The binder covered a patch of the signal recognition particle protein Srp19, from a Candidatus Bathyarchaeota archaeon, made up of one face of a helix, a neighbouring strand and nearby loops. The surface mixed charged side chains with hydrophobic ones. All structures and binding outcomes here were predictions from modelled complexes, and none was measured.

Target sequence: MRKKRRLVFWPAYFESNNTRGEGRRVPKAQAIRSVSIGELYRAAEELELNPELKPSSAYTKKPWDRTGSVIVNKAKSKTLTTTEIASRIRSNRSKR

Starting binder, a 112-residue nanobody: EVQLVESGGGLVQAGGSLRLSCVASGIGSDIDIAAWYRQPPGNERDWVATISPIRTKYADSVKGRFTVSRDNAKNTLYLQMNSLEPEDTATYYCWDLYKNIWGQGTLVTVSS

Here is the predicted structure of the unmutated complex.
Amino acid sequence: MRKKRRLVFWPAYFESNNTRGEGRRVPKAQAIRSVSIGELYRAAEELELNPELKPSSAYTKKPWDRTGSVIVNKAKSKTLTTTEIASRIRSNRSKR
Amino acid sequence: EVQLVESGGGLVQAGGSLRLSCVASGIGSDIDIAAWYRQPPGNERDWVATISPIRTKYADSVKGRFTVSRDNAKNTLYLQMNSLEPEDTATYYCWDLYKNIWGQGTLVTVSS
């Protein structure tokens, strides 16, 4: 049986330097400065979301910025998953 | 500035083996999460493998034939390619996901 529900995440979703119009999907207090595709991928891995990478892809709201994206299976709502990823990225940065 | 340089490509007969290297240089050049991609002539880049501190993953088309490893002391990522087939012909690239930088690529040609 093939699961068809996938969620796509861009670094822009989490970027504290972005406005909501520029694609940020978390509150600024929960956002991360200069988030990388690698940090996003690692967070998704640690949350056991079985992430896939899509390099050179561009977020629709920032088509000039080809950062790539991470694709995961949908296990929870996109909003909840977004929050969990942001929290994990912040946690990983604070351990440094 | 961090740079990635691939090497080890060349001409090899079907059934043969090659080992590619991806050397990272510059301040802050440690490789953490990285991937190998390949671009067959006239086609888009295809995913080959990803290595992270947690696991290594491979495309179905290369499982059992290709192995990724790293040497942290040399900041080098390796791709060991065995049982090569003509469809493995491509330019092979390494990608540092954390820094979002790509190497220049190394051409692998597999003849029948």

Residues were numbered sequentially along each chain, without an antibody numbering scheme. Each round edited the reference, meaning the best design so far, which at first was the starting binder.

Round 1 made the edit T50->K in CDR2, where the binder's threonine rested against target Y41. Predicted affinity decreased sharply relative to the reference. The variant could not be placed on the target with confidence. A long, charged lysine was probably a poor fit for this small, largely hydrophobic site.

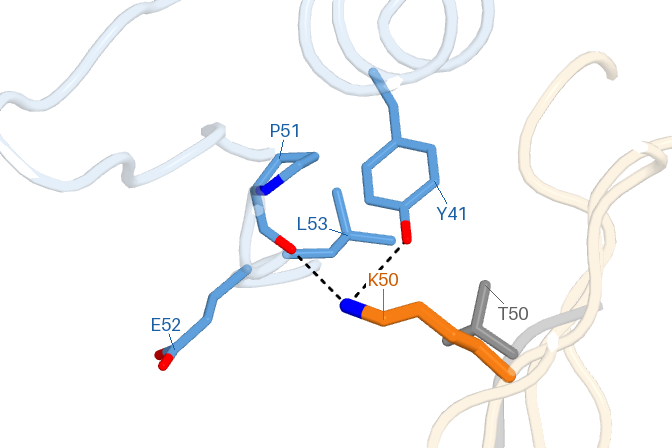
T50->K near target Y41 and L53, with the old side chain gray, the new one orange and target residues blue. Here and below, any dashes link polar atoms that lie close in one sampled model; the discussion ignores those that don't recur across predictions.

Round 2 paired L97->M and Y98->V in CDR3. Binder L97 touched target I37, G38, Y41 and L53 and shared a backbone hydrogen bond with G38, while binder Y98 lay against target E39. The predicted call was worse. M97 kept the leucine's contacts except that with I37, and V98 gave up E39 for a backbone hydrogen bond to target S36. Reduced packing may have contributed, but the two edits could not be separated.

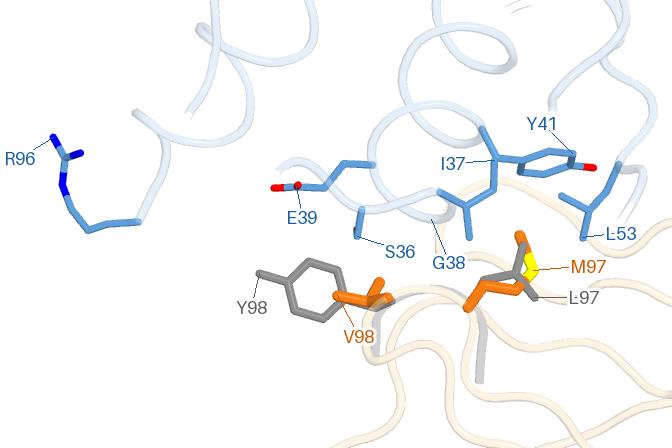
L97->M and Y98->V beside target S36, I37, G38, E39, Y41 and L53.

Round 3 tried T50->L, again replacing the threonine against target Y41. The variant's predicted binding roughly paralleled the reference. Leucine reached both Y41 and target L53, but binder L97 lost Y41 and binder K57 lost its hydrogen bond to target N50. The site seemed to accept a larger nonpolar group, with gains and losses cancelling. T50 stayed.

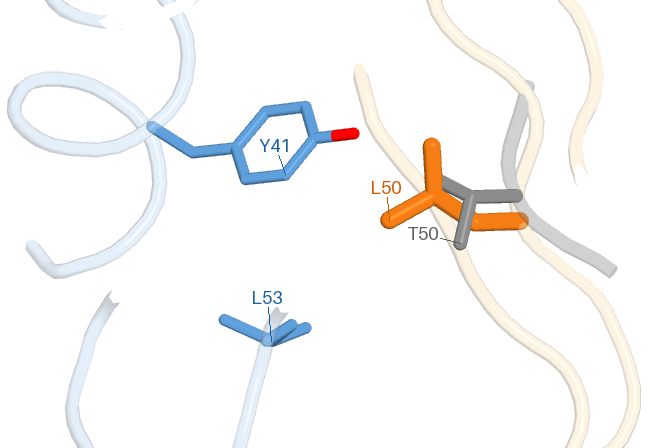
T50->L beside target Y41 and L53.

Round 4 combined S52->N in CDR2 with L97->F, Y98->D and N100->Y in CDR3. Binder S52 hydrogen-bonded to target E45, L97 and Y98 sat at the start of the helix, and N100 grazed target R66 and T67. Modelled affinity decreased. No reliable pose emerged. An aspartate near target E39 might have been repelled, but no single edit could be blamed.

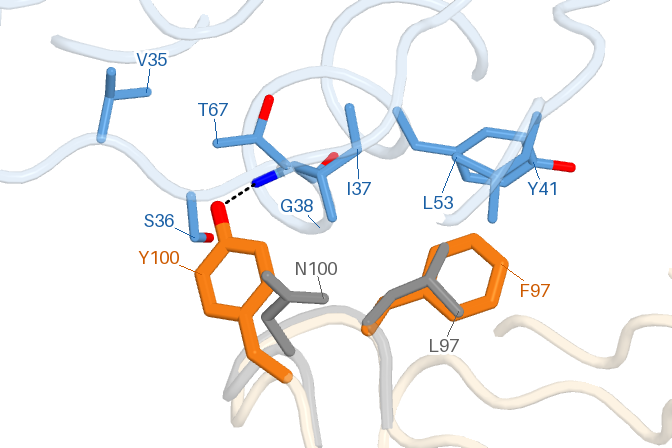
L97->F and N100->Y near target I37, G38, Y41, L53 and T67.

Round 5 brought together I33->V, S52->F, L97->F and Y98->P. Binder I33, in CDR1, touched target Y41 and R42, and the other three held their starting contacts along the helix. The computed call was far worse. The binding mode was again uncertain. Two added rings might have crowded the helix, or proline might have distorted CDR3, but there were no dependable contacts to check.

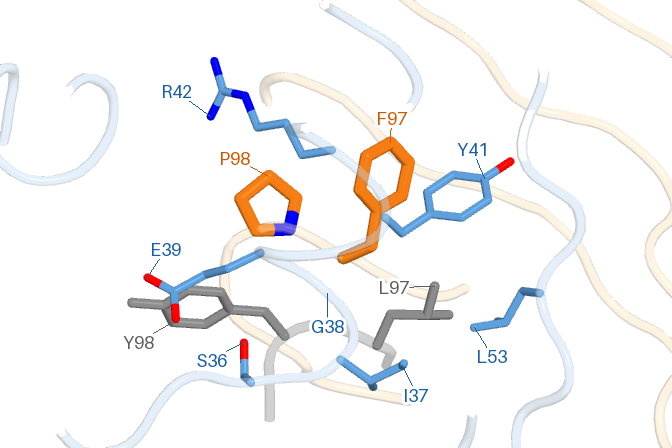
L97->F and Y98->P near target I37, G38, E39, Y41 and L53.

Round 6 made the edit S52->I, replacing the serine that hydrogen-bonded to target E45. The variant's predicted binding outperformed the reference by a wide margin, and it became the new reference. Isoleucine nestled against target Y41, R42 and E45. Binder P53 gained contact with R42, K57 with E45, and R55 added a salt bridge to target E48. Some contacts went, including binder I33 with Y41 and binder I54 with E45. The carbon stems of arginine and glutamate can form a hydrophobic surface alongside a tyrosine ring, and covering it was probably worth more than an exposed hydrogen bond.

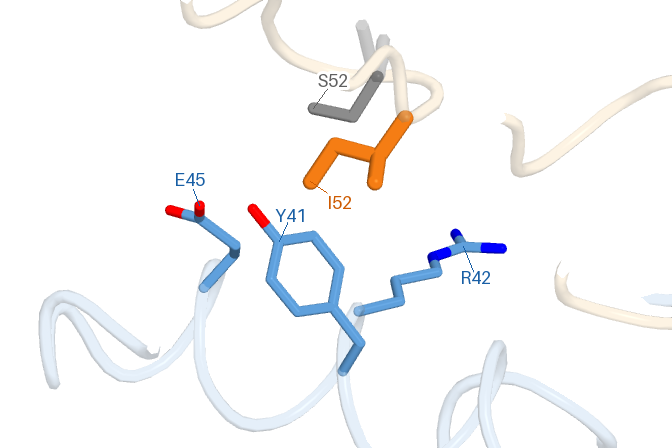
S52->I beside target Y41, R42 and E45.

Round 7 combined R55->K, L97->A, Y98->H and N100->H. Binder R55, in CDR2, formed salt bridges with target E45 and E48, L97 lay against target G38, Y41 and L53, Y98 met target E39, and N100 was only lightly engaged. Predicted affinity decreased steeply. K55 reached only E45, and A97 retained just the backbone bond to G38. H98 kept E39 and bonded to target S36, while H100 touched target I37 and T67 and bonded to the nearby loop backbone. These peripheral gains apparently could not offset the lost salt bridge and central packing.

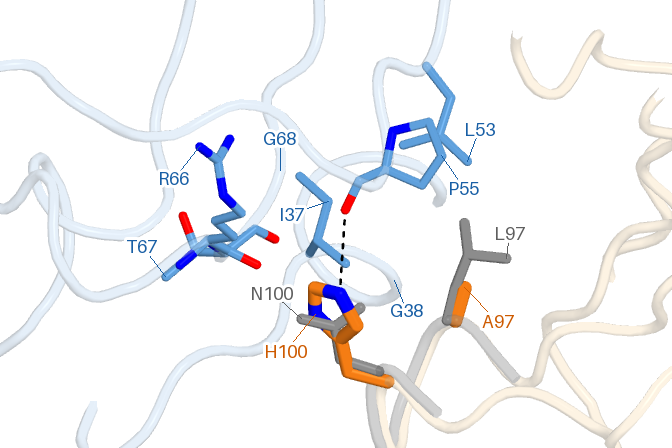
L97->A and N100->H near target I37, G38, L53, P55, R66 and T67.

Round 8 made the edits D32->G, T50->I, P53->N and Y98->F. Binder D32, which had paired with target R42 in the starting design, now had no stable partner. T50 touched target Y41, P53 touched R42, and Y98 touched target E39. The predicted call was worse. G32 made no lasting contact, I50 and F98 kept their partners, and N53 only brushed R42. Binder R55 lost target E48, I54 lost target E46, and L97 lost Y41. The interface seemed to have loosened, though no edit was isolated as the cause.

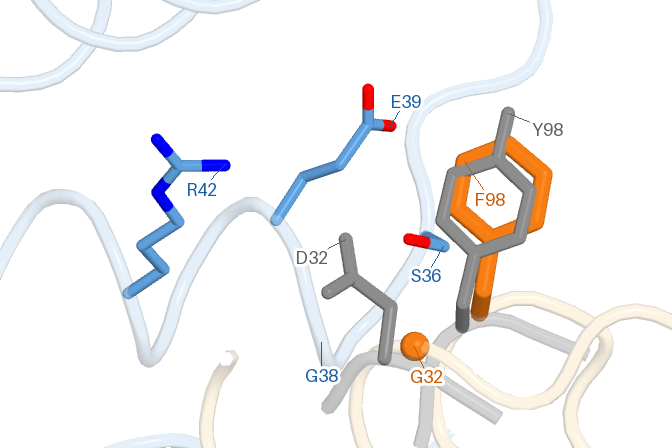
Y98->F and D32->G near target S36, G38, E39 and R42.

Round 9 paired K57->R with L97->M. Binder K57, in CDR2, lay against target E45, formed a salt bridge with it and hydrogen-bonded to target N50, while L97 covered target G38, Y41 and L53. The variant's modelled binding outperformed the reference, and both edits were carried forward. R57 kept the E45 interactions without the N50 bond, M97 reproduced the leucine's contacts, and binder W95 gained target I37. Arginine's broad charged group or methionine's flexibility may have improved the fit, but the contacts changed too little to say.

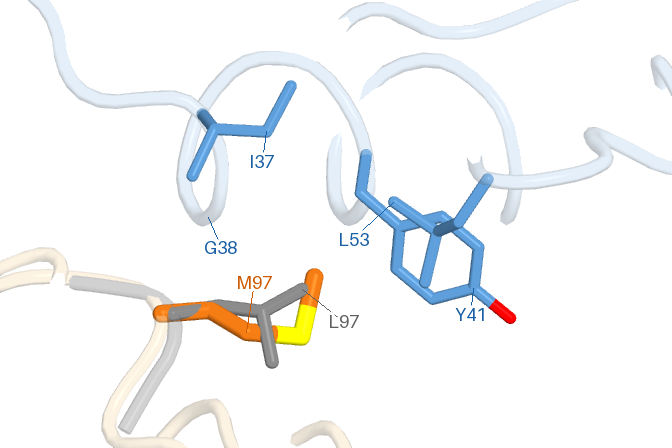
L97->M beside target I37, G38, Y41 and L53.

Round 10 tried R57->Q, replacing the arginine paired with target E45. Predicted affinity decreased relative to the reference. The binder shifted, and glutamine bonded to the backbone of target L53 instead. Binder D32 regained target R42, but I52 lost both R42 and E45, and T50 lost target Y41. A positive charge here, whether lysine or arginine, probably helped hold CDR2 against the helix.

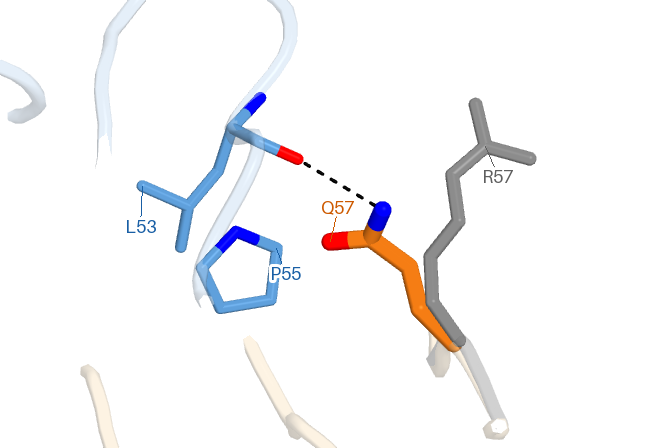
R57->Q near target L53 and P55, with the old binder laid onto the new pose.

Round 11 restored two starting residues through I52->S and M97->L. Binder I52 covered target Y41, R42 and E45, and M97 covered target G38, Y41 and L53. The computed call was far worse. Serine offered only its hydrogen bond to E45, and binder P53 lost R42, whereas leucine kept the methionine's contacts and added target I37. Together with round 6, this suggested that losing I52 was the main cost.

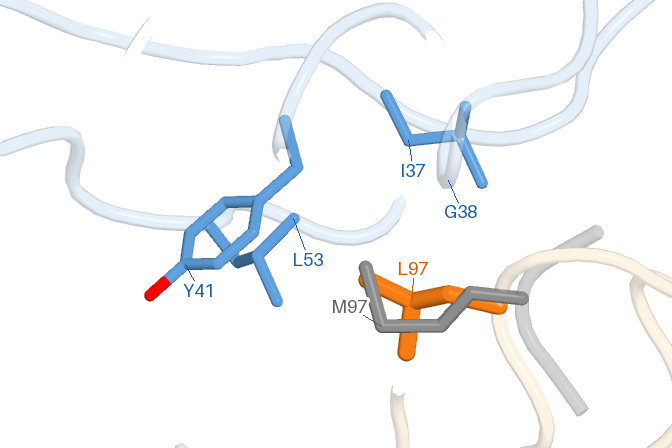
M97->L beside target I37, G38, Y41 and L53.

Round 12 made the edit D32->E in CDR1, where the aspartate had no lasting target contact. The variant's predicted binding closely paralleled the reference, which was retained. The longer glutamate only skimmed target R42, probably too loosely for the opposite charges to add much.

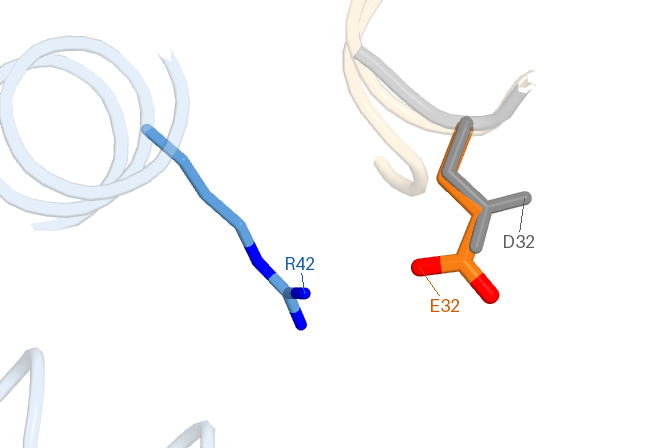
D32->E near target R42.

Round 13 combined D30->N, I31->V, I54->R and Y98->V. Binder D30 and I31, in CDR1, had no stable target partners. I54 touched target E46, and Y98 touched target E39 and made a backbone hydrogen bond to target S36. Modelled affinity increased, and the variant became the reference with all four edits. N30, V31 and R54 made no persistent contacts and V98 just grazed S36, although binder R55 gained packing against target E45. The contacts did not really explain the gain. Removing an acid and adding a base may have suited the glutamate-rich helix at longer range.

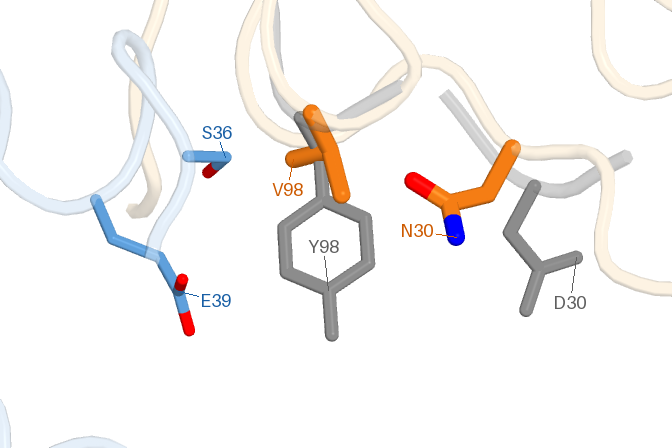
Y98->V and D30->N, with target S36 and E39.

Round 14 made the edits I52->V, P53->Y, W95->V and M97->L. Binder I52 and P53 shared target R42, with I52 also on Y41 and E45. In CDR3, W95 spanned target I37, L53 and P55, next to M97 on target G38, Y41 and L53. The predicted call was far worse. The pose shifted, leaving V52 with only Y41 and V95 with no stable contact. The new tyrosine bonded to E45, L97 moved toward target S36 and I37, and binder R55 lost target E48. Shrinking two hydrophobic anchors together was a plausible cause, though neither was tested alone.

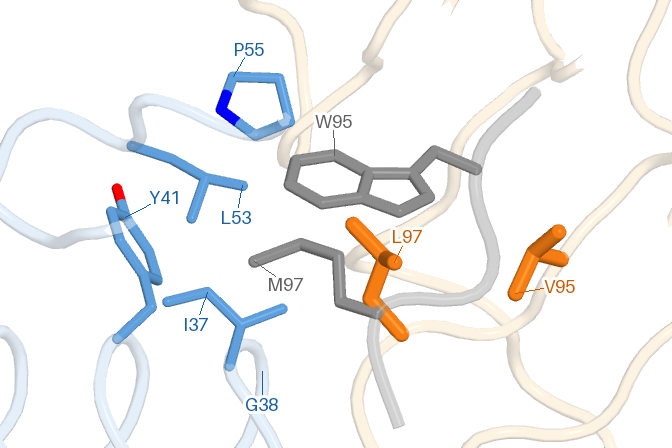
M97->L and W95->V near target I37, G38, Y41, L53 and P55.

Round 15 tried R55->Q. The binder's arginine formed salt bridges with target E45 and E48, lay along E45 and bonded to its backbone. The variant's predicted binding greatly underperformed the reference. The binder adopted a different pose, with glutamine against target Y41 and hydrogen-bonded to it and to the backbone of target P51 and L53. Arginine's charge and reach probably fixed the binder's orientation in a way that neutral hydrogen bonds could not.

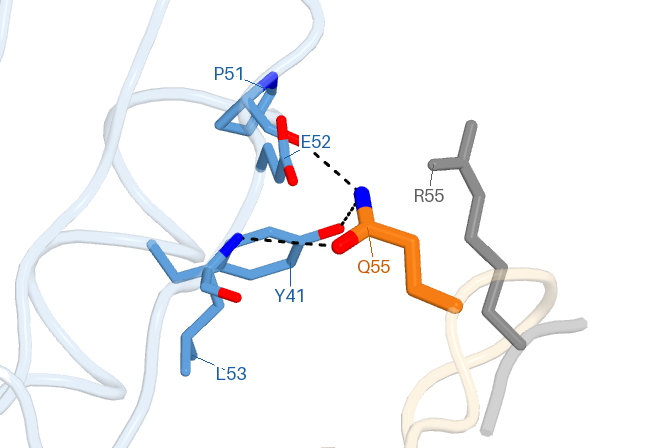
R55->Q near target Y41, P51 and L53, with the old binder laid onto the new pose.

Round 16 paired R55->S with M97->I, replacing the binder's link to target E45 and E48 and its methionine over target G38, Y41 and L53. Computed affinity decreased markedly. The modelling did not settle on a trustworthy pose. Given round 15, losing the arginine could have been enough, so the effect of isoleucine remained unknown.

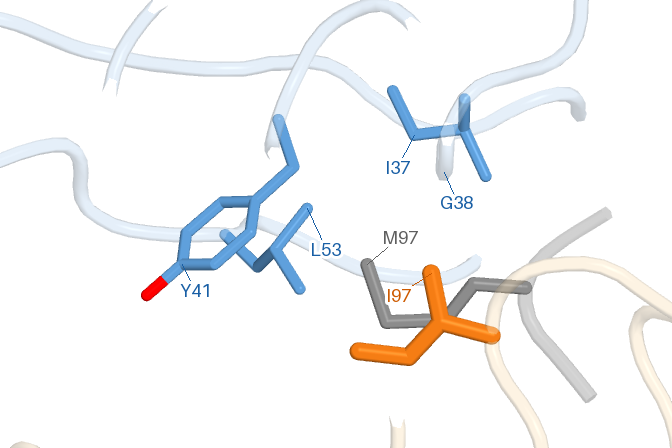
M97->I near target I37, G38, Y41 and L53.

Round 17 combined T50->Y, P53->E, R55->H and N100->M. Binder T50 touched target Y41, P53 touched target R42, R55 bridged target E45 and E48, and N100 bonded to the backbone of target R66. The predicted call was far worse. In a shifted pose, H55 had no stable partner and E53 sat near the like charge of E45. Y50 reached target L53 and P55 and M100 reached target S36, but binder I52 lost R42 and E45. Exchanging attraction for repulsion at the glutamates probably contributed.

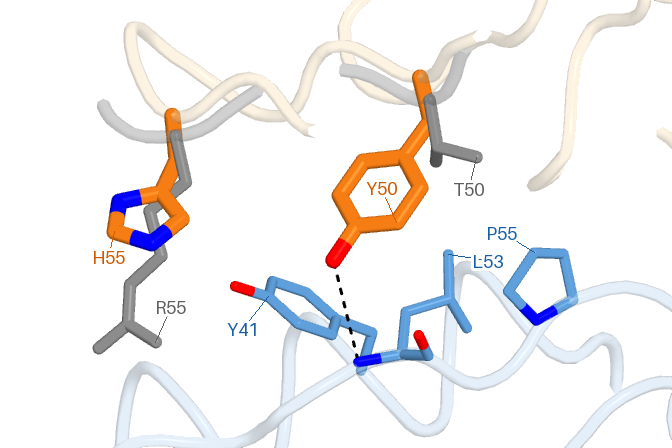
T50->Y and R55->H near target Y41, L53 and P55, with the old binder laid onto the new pose.

The best design overall came from round 13 and carried D30->N, I31->V, S52->I, I54->R, K57->R, L97->M and Y98->V. Its interface was modelled with confidence, and its predicted binding was far better than that of the starting binder.

Final binder: EVQLVESGGGLVQAGGSLRLSCVASGIGSNVDIAAWYRQPPGNERDWVATIIPRRTRYADSVKGRFTVSRDNAKNTLYLQMNSLEPEDTATYYCWDMVKNIWGQGTLVTVSS

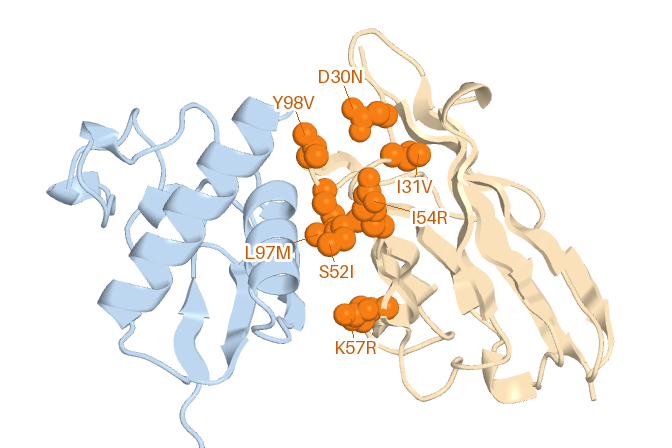
The whole final complex, with the target pale blue, the binder pale orange and side chains that differ from the start as orange spheres.

On this target, the predictions favored hydrophobic cover of the helix with positive charge beside it. The clearest single-edit evidence supported isoleucine at binder position 52, against target Y41, R42 and E45, and arginine at binder 55, bridging E45 and E48. Position 57 also did better with a positive partner for E45. Binder I33 and P53 added cover over R42, and position 50 accepted threonine or leucine against Y41.

The best designs also kept methionine or leucine at binder 97, over target G38, Y41 and L53, along with its backbone bond to G38. Binder W95 spanned target I37, L53 and P55, with framework residues Y37 and W102 also meeting P55, although these positions were not tested singly. The predictions disfavored lysine at binder 50, serine in place of isoleucine at 52, and neutral replacements at 55 or 57. Less certainly, because the edits came in groups, they argued against small side chains at 95 or 97 and against acids facing the target's glutamates.